# Reading a Nanobody Interface on Barstar, One Substitution at a Time

Barstar is the small bacterial protein that inhibits the ribonuclease barnase. Here it is the target, in a sequence that may be only one domain of the full protein, and the binder is a nanobody of 116 residues. Residues are numbered sequentially along each chain as shown, not by an antibody numbering scheme.

Target, barstar: MRGSLDAFNDILGGGFGTPDNGWVLRWLNSELSRSALGYEATARRLQRLLRTCHPSNRPAIQVRLLRAEREEGATLFDEIVEIIRDHGPDPDQPQDGIRLELL

Starting nanobody: QVQLQESGGGLVQAGGSLRLSCVASGRTLSSHQIVWFRQAPGKERKFVAAIELDSPYYAESVKGRFTISRDNAKNTVHLQMNSLKPEDTAVYYCHSDRVLSDSSYWGKGTQVTVSS

The predicted pose of the binder on its target:
């Protein structure tokens, strides 16, 4: 999951065969995805990160884990949406970038 | 590669205010967790405040006095520190990560000194 999503972000940046001019990413059944990538899944991911992260990062991951366990803050779904939107249209070049549609 | 730079530290009298900034170069912070930590001499780094996308939260010792905010247009996170106390004296560090990424970054820190 982690490595795949880092690669996903790099792909959204225009490498590896994606179009260089804007395109639309349509996420089908996104409300089912929102449920599946909710706080429970987010907490499980954070617990895995605590075991694998550099020790210096544990305090930050632990803070986020406590929030996810209280159903507060951002979920995995929210973060994926923000990663996609980070590659969205620039006001100066509105024909470029990725438009996200949640269907 | 993300590089984080803190600014806004300094010397201030008790009861005063400072505004810290954490700015990133290289990548946008909009999808990142930003956490402020502080470290007094000889002590461990301690959590101060965080903003998860747009959801802020605070350590109990600073709640009501400190406010974290995000300005995505400037790729900057701010920590407004009001009603400062000598106990707030520390080097303040910002930290950036994503749940979905193994990438995490620390700034170099900015000194805050609160005199009585």
């Amino acid at each position: 999951m982690r490595g795949s999503l880092d690669a996903f972000n790099d792909i959204l940046g225009g490498g590896f065969g994606t179009p260089d001019n804007g395109w639309v990413l349509r996420w089908l059944n996104s409300e089912l995805s929102r449920s599946a990538l909710g706080y429970e899944a987010t907490a499980r991911r954070l617990q895995r990160l605590l075991r694998t992260c550099h020790p210096s990062n544990r305090p930050a991951i632990q803070v986020r884990l406590l929030r996810a366990e209280r159903e507060e803050g951002a979920t995995l779904f929210d973060e994926i949406v923000e990663i996609i939107r980070d590659h969205g249209p620039d006001p100066d070049q509105p024909q470029d970038g990725i438009r996200l549609e949640l269907l | 590669q993300v590089q984080l730079q803190e600014s806004g530290g300094g010397l201030v009298q008790a009861g005063g205010s400072l505004r810290l900034s954490c700015v990133a170069s290289g990548r946008t912070l909009s999808s990142h967790q930003i956490v402020w930590f502080r470290q007094a001499p000889g002590k461990e780094r301690k959590f101060v405040a965080a903003i998860e996308l747009d959801s802020p939260y605070y350590a109990e010792s600073v709640k009501g006095r400190f406010t974290i905010s995000r300005d995505n247009a400037k790729n900057t996170v701010h920590l407004q520190m009001n009603s400062l106390k000598p106990e707030d004296t520390a080097v303040y560090y910002c930290h950036s990560d994503r749940v979905l990424s193994d990438s995490s970054y620390w700034g170099k820190g900015t000194q805050v000194t609160v005199s009585s």

The nanobody sits on a mostly helical face of barstar where greasy and charged residues are interleaved. In the middle, CDR3 does much of the work. Its Val99 packs against target residues Arg45, Leu46, Arg64, Leu76 and Glu79, and its backbone hydrogen-bonds to Arg45 and Glu79. Next to it, Leu100 packs on Leu5, Leu76, Glu79 and Ile80. CDR2 contributes Glu52, which forms salt bridges with the target's Arg64 and Arg67, and Leu53, which packs on Ala74, Asp78 and Glu82. CDR1 reaches the acidic edge, where Ser30 and Ser31 hydrogen-bond to Asp86. Framework residues Phe37 and Phe47 cover Pro59, Ala60 and Val63.

Each mutant below is compared with the reference, meaning the best design so far. Both the structures and the effects described here are computed, and no experiment has tested them.

## 1. Proline 56 to tyrosine

The first substitution is in CDR2. Pro56 lies at the margin of the interface, with only a glancing approach to the target's Arg67.

Predicted effect on affinity, proline 56 to tyrosine: detrimental, and by a wide margin. The starting design remains the reference.

The model finds no reliable placement for Tyr56 against barstar, so there are no new contacts to interpret. Since Pro56 contributes so little itself, lost contacts at this position do not explain the size of the drop.

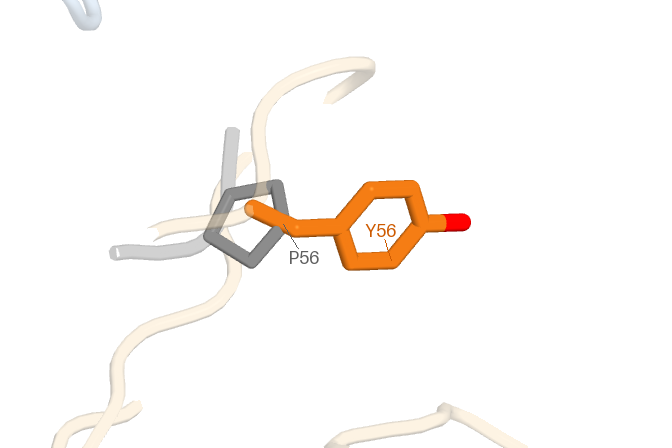
Close-up of proline 56 to tyrosine, with the old side chain in gray, the new one in orange and target residues in blue; no target residue is close enough to be drawn. In every panel, a dashed line is a polar contact in that particular model; the text goes by what most predictions agree on, which may be fewer bonds.

## 2. Serine 104 to alanine

Ser104, in CDR3, makes a hydrogen bond to the target's Asn57. Alanine is about the same size but cannot make that bond through its side chain.

Now, when it comes to serine 104 to alanine, binding to the target is predicted to get better. This mutant becomes the reference.

Ala104 packs on Asn57 instead. Nearby, Val99 picks up Leu49 and gives up Leu76, while Glu52 no longer packs on Gly73. The likely lesson is that a small nonpolar side chain suits this spot at least as well as a polar one, though the contacts alone would not have forecast a gain.

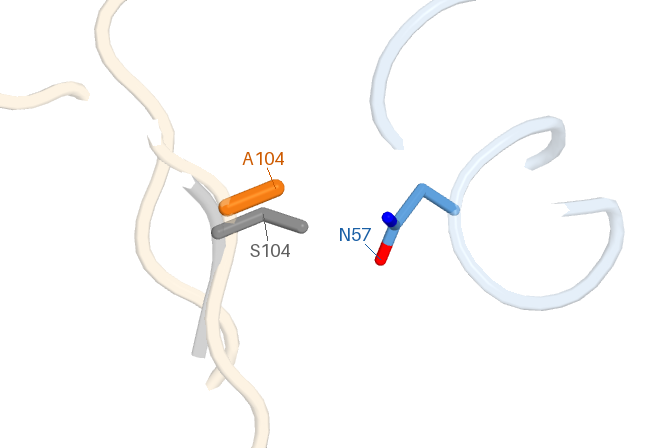
Close-up of serine 104 to alanine, with target residue Asn57.

## 3. Aspartate 102 to glycine

Asp102 is also in CDR3. It comes only marginally close to the target's Arg45 and Leu49, and it has no salt bridge with that arginine. Glycine removes both the side chain and its negative charge.

As a variant of the reference, aspartate 102 to glycine is modelled as an equally effective binder of the target. The reference does not change.

Gly102 has the same two distant neighbors, and Val99 regains its packing on Leu76. The aspartate's charge was probably doing little for binding, even with an arginine in the area.

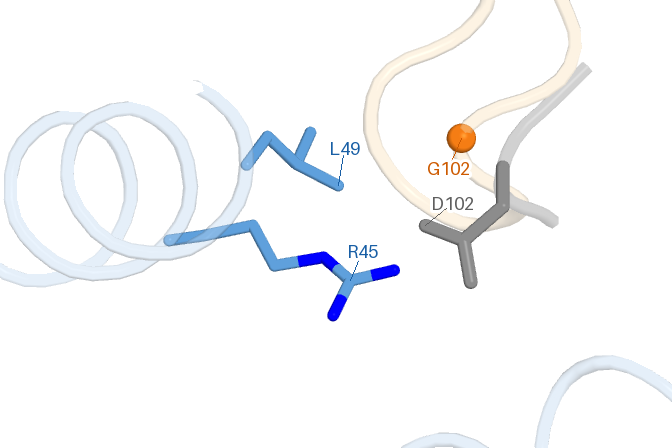
Close-up of aspartate 102 to glycine, with target residues Arg45 and Leu49.

## 4. Valine 99 to glutamate

This mutant alters the center of CDR3. In the reference, Val99 packs on the target's Arg45, Leu46, Leu49 and Arg64, and its backbone hydrogen-bonds to Arg45 and Glu79. Glutamate is larger and negatively charged.

It seems that valine 99 to glutamate, when placed in the reference, is strongly unfavorable to binding, according to the model. The reference stays in place.

No trustworthy position emerges for Glu99. A plausible reason is that this spot puts a negative charge among leucines and close to the target's own Glu79, and the arginines nearby do not make up for it.

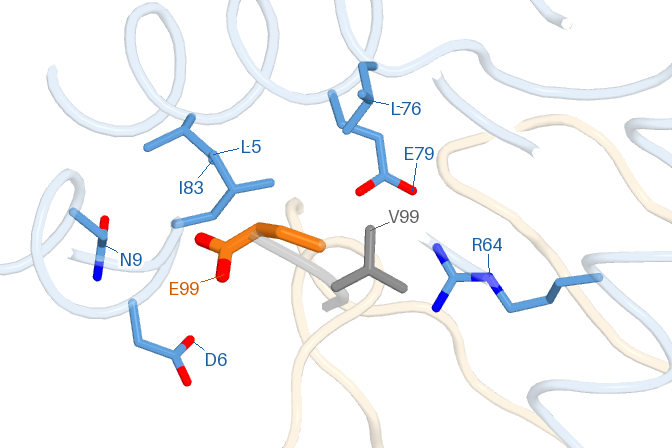
Close-up of valine 99 to glutamate, with target residues Leu5, Asp6, Asn9, Arg64, Leu76, Glu79 and Ile83.

## 5. Threonine 28 to arginine

Thr28, in CDR1, hydrogen-bonds to the target's Asp86. Arginine brings a long, positively charged side chain to the same acidic residue.

Against the reference, threonine 28 to arginine likely ties on binding. It is not carried forward.

Arg28 packs on Asp86 but is not modelled as forming a salt bridge with it, and Val99 again gains Leu76. One contact with Asp86 seems to have been exchanged for another of similar worth.

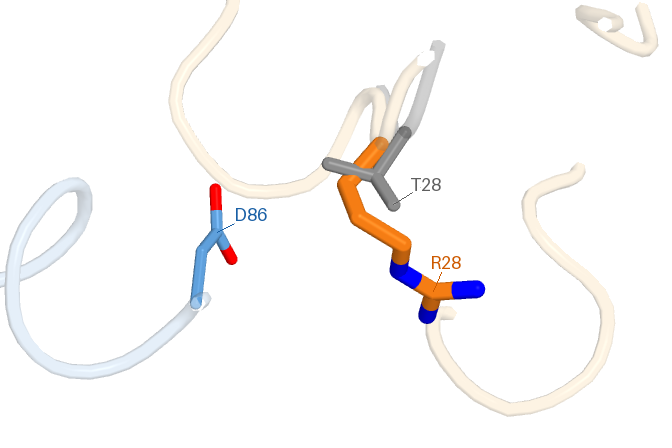
Close-up of threonine 28 to arginine, with target residue Asp86.

## 6. Glutamate 52 to methionine, with serine 101 to threonine

Two substitutions arrive together. In CDR2, Glu52 packs on the target's Arg64 and forms salt bridges with Arg64 and Arg67. In CDR3, Ser101 has only a loose approach to Arg45.

What the double mutant does to binding, relative to the reference, is improve it, by prediction. Both substitutions are carried forward.

Met52 packs on Ala74 and Glu79, while Thr101 lies near Glu79 without real contact. Elsewhere, the binder's Arg98 gains a salt bridge with the target's Asp86. The design evidently tolerates losing two salt bridges, perhaps because methionine offers an uncharged, flexible surface to Ala74. With no single mutants to compare, the gain cannot be assigned to either substitution.

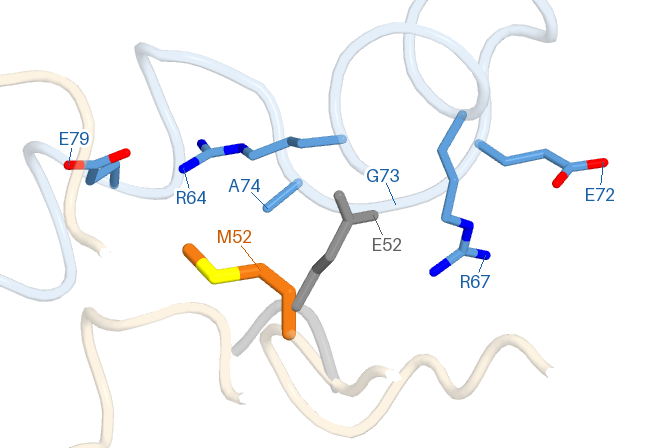
Close-up of glutamate 52 to methionine, with target residues Arg64, Arg67, Glu72, Gly73, Ala74 and Glu79.

## 7. Valine 99 to alanine

Position 99 changes again, this time to something smaller. Val99 still packs on the target's Arg45, Leu46, Leu49 and Arg64, with backbone hydrogen bonds to Arg45 and Glu79.

Effect on affinity, valine 99 to alanine: predicted beneficial. Alanine joins the reference.

The backbone hydrogen bonds remain, but the side-chain packing is gone, and Leu100 loses its own backbone hydrogen bond to Arg45. On contacts alone this looks like a step back. Perhaps a smaller nonpolar side chain relieves crowding here, but the contacts do not show it.

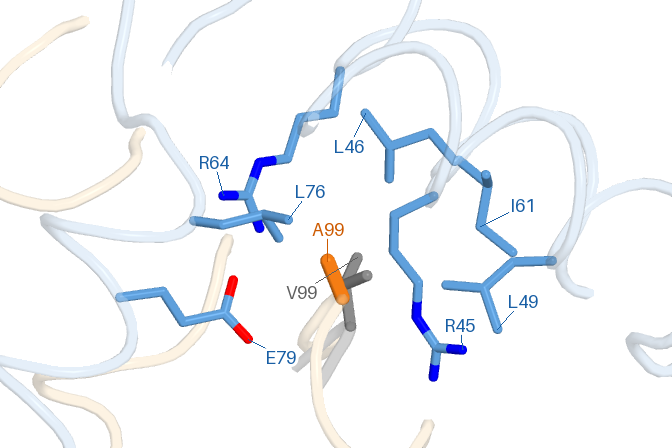
Close-up of valine 99 to alanine, with target residues Arg45, Leu46, Leu49, Ile61, Arg64, Leu76 and Glu79.

## 8. Methionine 52 to valine

Back in CDR2, Met52 now packs on the target's Arg64, Ala74 and Glu79. Valine is also nonpolar, but shorter and branched.

Now, when it comes to methionine 52 to valine, binding to the target is predicted to get much worse. Methionine stays.

The model cannot settle on a credible placement for Val52. Both side chains are hydrophobic, so greasiness alone is not enough; the shorter valine probably cannot cover what methionine reaches.

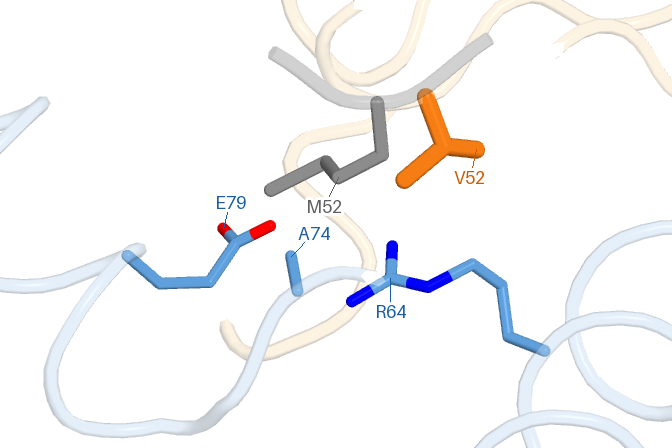
Close-up of methionine 52 to valine, with target residues Arg64, Ala74 and Glu79.

## 9. Arginine 98 to lysine

Arg98, in CDR3, packs on the target's Glu79 and Ile83. Lysine keeps the positive charge but has a different, slimmer end group.

As a variant of the reference, arginine 98 to lysine is predicted to be a much weaker binder of the target. Arginine is retained.

Lys98 packs on Ile83 alone. Leu100 regains a backbone hydrogen bond to Arg45, but Ser31 loses its packing on Ile83 and its hydrogen bond to Asp86. Because the charge is unchanged, charge by itself cannot account for the loss, and these contact changes give only a partial explanation.

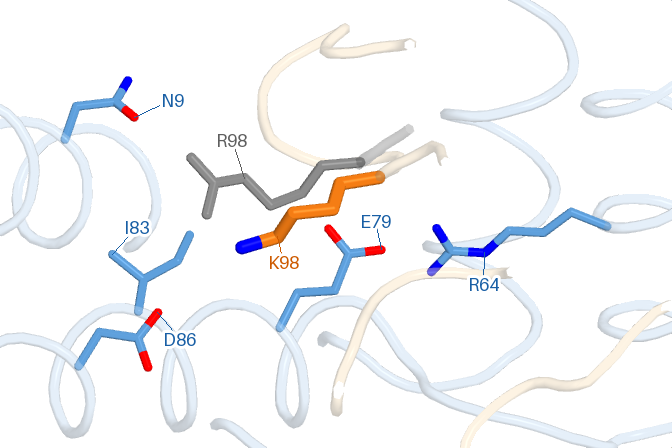
Close-up of arginine 98 to lysine, with target residues Asn9, Arg64, Glu79, Ile83 and Asp86.

## 10. Aspartate 97 to tyrosine

One residue earlier in CDR3, Asp97 sits just within range of the target's Ala60 and does little else. Tyrosine is far larger, and aromatic.

It seems that aspartate 97 to tyrosine, when placed in the reference, is inconsequential for binding, as far as the model can tell. Aspartate stays for now.

Tyr97 does find partners, packing on Leu49, Asn57 and Ile61, and Leu100 regains its backbone hydrogen bond to Arg45. In return, His95 loses its packing on Ala60. The gains and the loss may simply offset each other.

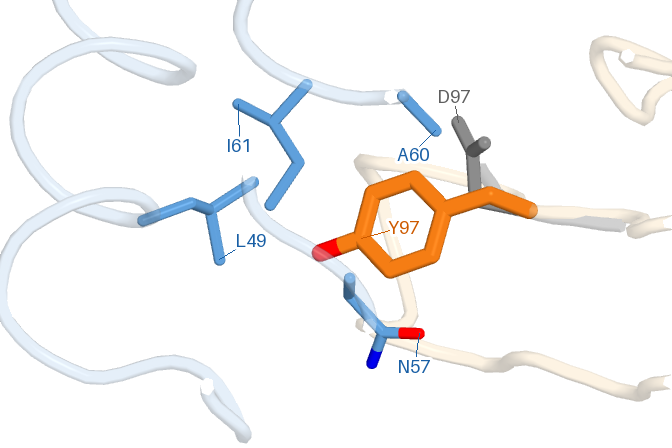
Close-up of aspartate 97 to tyrosine, with target residues Leu49, Asn57, Ala60 and Ile61.

## 11. Aspartate 97 to leucine, arginine 98 to glutamine, aspartate 102 to glycine

Three CDR3 substitutions come as a set. Asp97 has its marginal approach to the target's Ala60, Arg98 packs on Glu79 and Ile83, and Asp102 is loosely near Asp6.

Against the reference, the triple mutant likely wins on binding. All three substitutions are carried forward.

Leu97 packs on Ile61, Gln98 keeps Ile83 but not Glu79, and Gly102 sits at a distance from Arg45 and Leu49. Leu100 gains a backbone hydrogen bond to Arg45 but loses packing on Glu79; Trp106 gains a hydrogen bond to Ser56; Ser31 loses its bond to Asp86. Glycine 102 alone was neutral in an earlier reference, which hints that the benefit lies with the other two or with the combination. A nonpolar leucine facing Ile61 is a sensible contributor, but not a proven one.

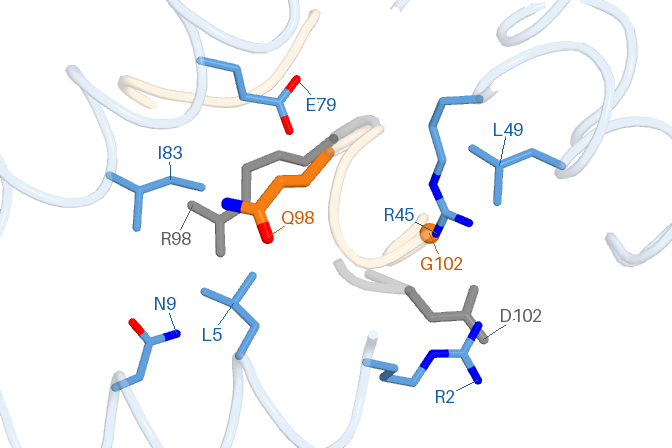
Close-up of arginine 98 to glutamine and aspartate 102 to glycine, with target residues Arg2, Leu5, Asn9, Arg45, Leu49, Glu79 and Ile83.

## 12. Threonine 28 to serine

Thr28 in CDR1 still hydrogen-bonds to the target's Asp86. Serine is smaller but keeps the hydroxyl group.

What the threonine 28 to serine mutant does to binding, relative to the reference, is essentially nothing, by prediction. The reference is unchanged.

Ser28 makes the same hydrogen bond, and Thr101 gains packing on Asn9. Keeping the hydroxyl probably preserves what matters here.

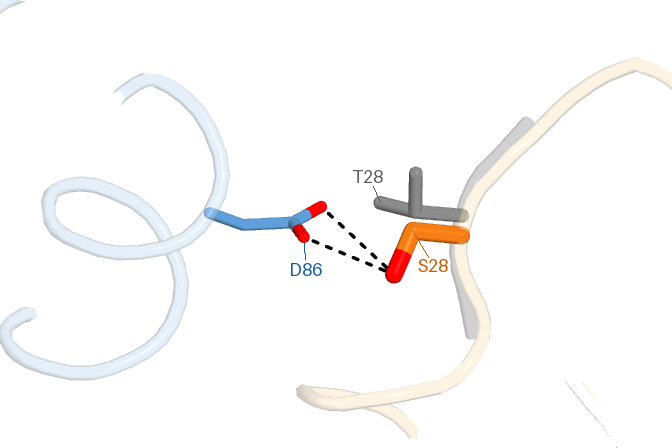
Close-up of threonine 28 to serine, with target residue Asp86.

## 13. Serine 31 to lysine

Ser31, also in CDR1, packs on the target's Glu82 and Ile83. Lysine would place a long, positive side chain beside an acidic patch.

Effect on affinity, serine 31 to lysine: predicted strongly detrimental. Serine stays.

Lys31 ends up with only a slight brush against Glu82 and no salt bridge. Its neighbor Ser30 loses its hydrogen bonds to Glu82 and Asp86 and its packing on Glu82, while Ala99 gains Leu46. The bulkier lysine likely disrupts a close fit that small serines allow, and its favorable charge does not compensate.

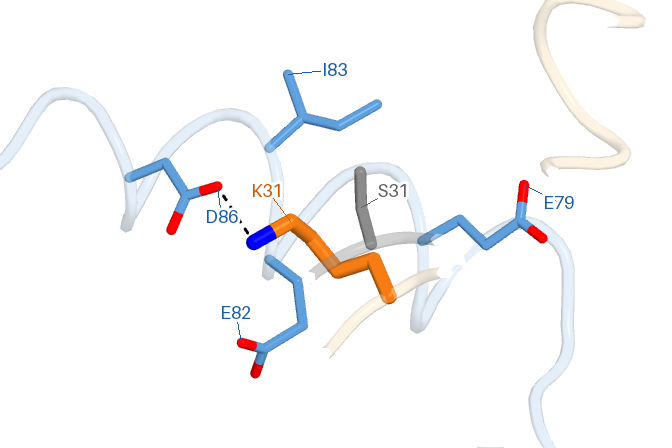
Close-up of serine 31 to lysine, with target residues Glu79, Glu82, Ile83 and Asp86.

## 14. Methionine 52 to arginine

Met52 packs on the target's Arg64, Ala74 and Glu79. Arginine is also long, but positively charged.

Now, when it comes to methionine 52 to arginine, binding to the target is predicted to get far worse. Methionine is kept.

Arg52 still packs on Ala74 and Glu79 and even forms a salt bridge with Glu79. Gln98 gains packing on Glu79, while Tyr57 loses Leu66. The probable trouble is that Arg52 also lies close to the target's Arg64, where like charges repel.

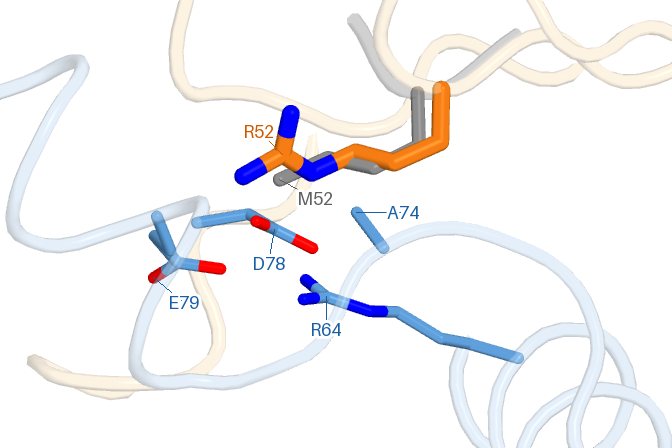
Close-up of methionine 52 to arginine, with target residues Arg64, Ala74, Asp78 and Glu79.

## 15. Leucine 100 to phenylalanine, with alanine 104 to glycine

Both substitutions are in CDR3. Leu100 packs on the target's Ile80 and Ile83, with backbone hydrogen bonds to Arg45 and Glu79, and Ala104 packs on Asn57.

As a variant of the reference, the double mutant is modelled as an equally effective binder of the target. Neither substitution is adopted.

Phe100 keeps all of leucine's contacts and adds Phe8. Gly104 retains only a faint approach to Asn57, and Trp106 loses its hydrogen bond to Ser56. The larger hydrophobic surface may be balancing those losses, but the pair does not reveal what each substitution does alone.

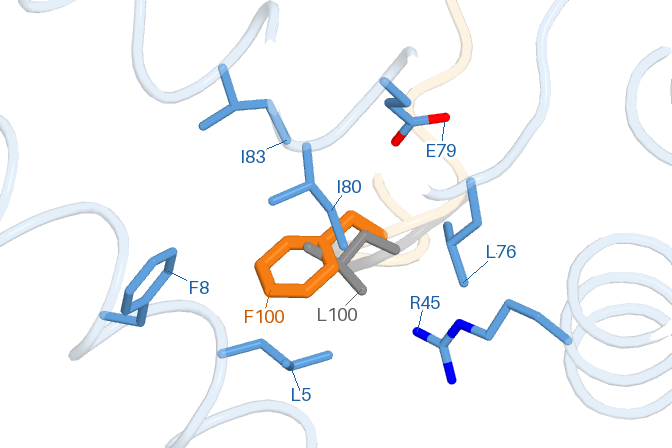
Close-up of leucine 100 to phenylalanine, with target residues Leu5, Phe8, Arg45, Leu76, Glu79, Ile80 and Ile83.

## 16. Proline 56 to tryptophan

Pro56 returns, still at the rim of CDR2 and still only loosely near the target's Arg67. Tryptophan is the largest aromatic side chain.

It seems that proline 56 to tryptophan, when placed in the reference, is inconsequential for binding, on the model's account. Proline stays.

Trp56 comes no closer to Arg67 than proline did. Tyr57 loses packing on Leu66, and Trp106 loses its hydrogen bond to Ser56. Tyrosine was heavily penalized here in the starting design, so aromatic bulk alone cannot explain that result; the surrounding sequence has also changed since then.

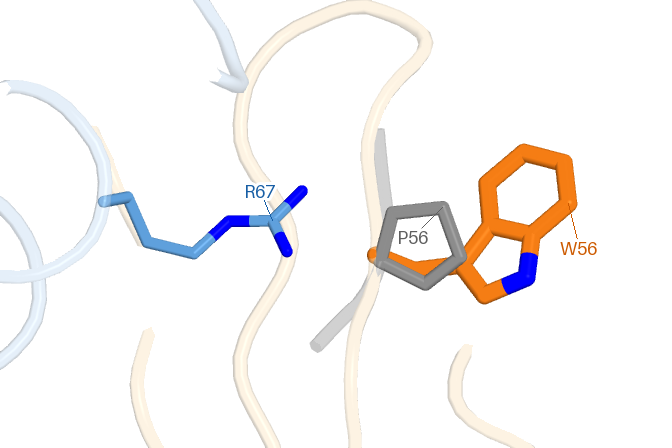
Close-up of proline 56 to tryptophan, with target residue Arg67.

## 17. Methionine 52 to tyrosine, leucine 53 to asparagine, leucine 97 to glutamate

This triple mutant spans two loops. In CDR2, Met52 packs on the target's Arg64, Ala74 and Glu79, and Leu53 packs on Ala74, Asp78 and Glu82. In CDR3, Leu97 packs on Ile61.

Against the reference, the triple mutant likely loses on binding, by a large margin. None of it is carried forward.

Tyr52 packs on Ala74 and Glu79 and hydrogen-bonds to the backbone of Asp78. Asn53 keeps only Glu82, and Glu97 forms a salt bridge with Arg64. Ala99 gains Leu46, but Ser30 loses its hydrogen bond to and packing on Glu82, and Gln33 loses its hydrogen bond to the backbone of Ala60. The new polar contacts apparently do not repay the lost hydrophobic ones, though the blame cannot be divided among the three.

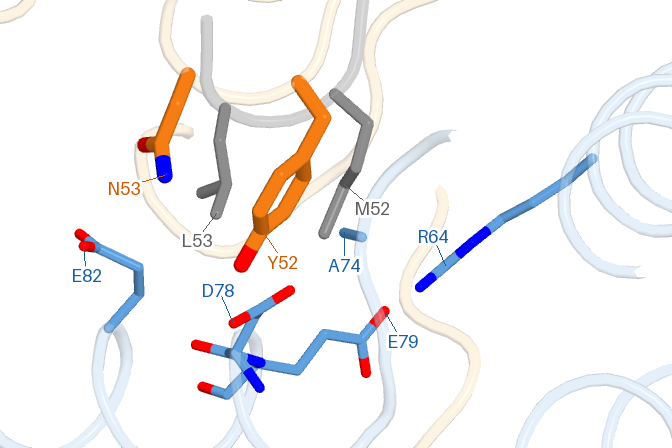
Close-up of methionine 52 to tyrosine and leucine 53 to asparagine, with target residues Arg64, Ala74, Asp78, Glu79 and Glu82.

## The best design

The overall best is the triple mutant from section 11, which carries seven substitutions relative to the start: methionine 52, leucine 97, glutamine 98, alanine 99, threonine 101, glycine 102 and alanine 104. It is predicted to bind far better than the starting nanobody.

Final nanobody: QVQLQESGGGLVQAGGSLRLSCVASGRTLSSHQIVWFRQAPGKERKFVAAIMLDSPYYAESVKGRFTISRDNAKNTVHLQMNSLKPEDTAVYYCHSLQALTGSAYWGKGTQVTVSS

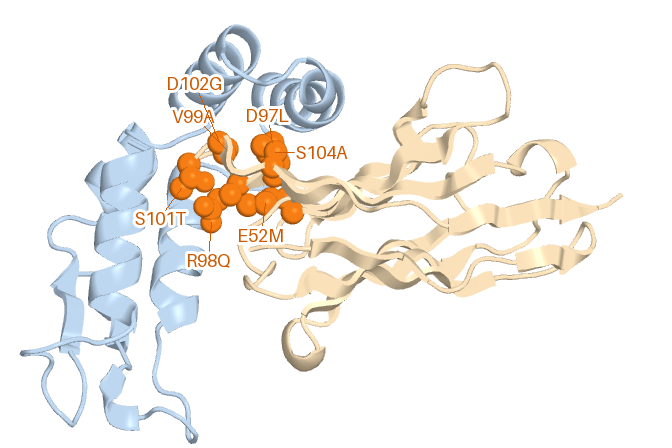
The whole final complex, with the target in pale blue, the binder in pale orange and the side chains that differ from the start as orange spheres.

## What this target wants from a binder

The predictions favor a binder that meets barstar's helical face with well-fitted, mostly uncharged side chains, and that does not rely on charge to pair with its many arginines and acids.

Position 52 is the most demanding one tested. It faces Arg64, Ala74 and Glu79, and methionine, long and uncharged, is the favored choice. Valine and arginine each fare far worse, and tyrosine appears only in a losing triple. Position 99 favors a small nonpolar residue whose backbone can bond to Arg45 and Glu79: alanine is preferred to valine, and glutamate is to be avoided. Position 104, beside Asn57, also favors small, with alanine ahead of serine.

At position 97, leucine against Ile61 belongs to a winning set, tyrosine is neutral, and glutamate belongs to a losing set. At position 98, lysine is a poor replacement for arginine, while glutamine is acceptable within that same winning set. Position 100 calls for a hydrophobic residue against Ile80 and Ile83, and leucine serves well.

In CDR1, position 31 favors a small serine near Glu82 and Ile83 over lysine. Position 28 is forgiving, since threonine, serine and arginine are all predicted to do equally well near Asp86. Position 102 tolerates glycine, and position 56 offers little to gain.

The remaining contacts, from Ser30, Gln33, Phe37, Phe47, Tyr57, His95 and Trp106, were never varied directly, so their importance is inferred only from the modelled interface. The broadest caution is that a new salt bridge is no guarantee of better predicted binding: the mutants that gained one at position 52 or 97 still fell well behind.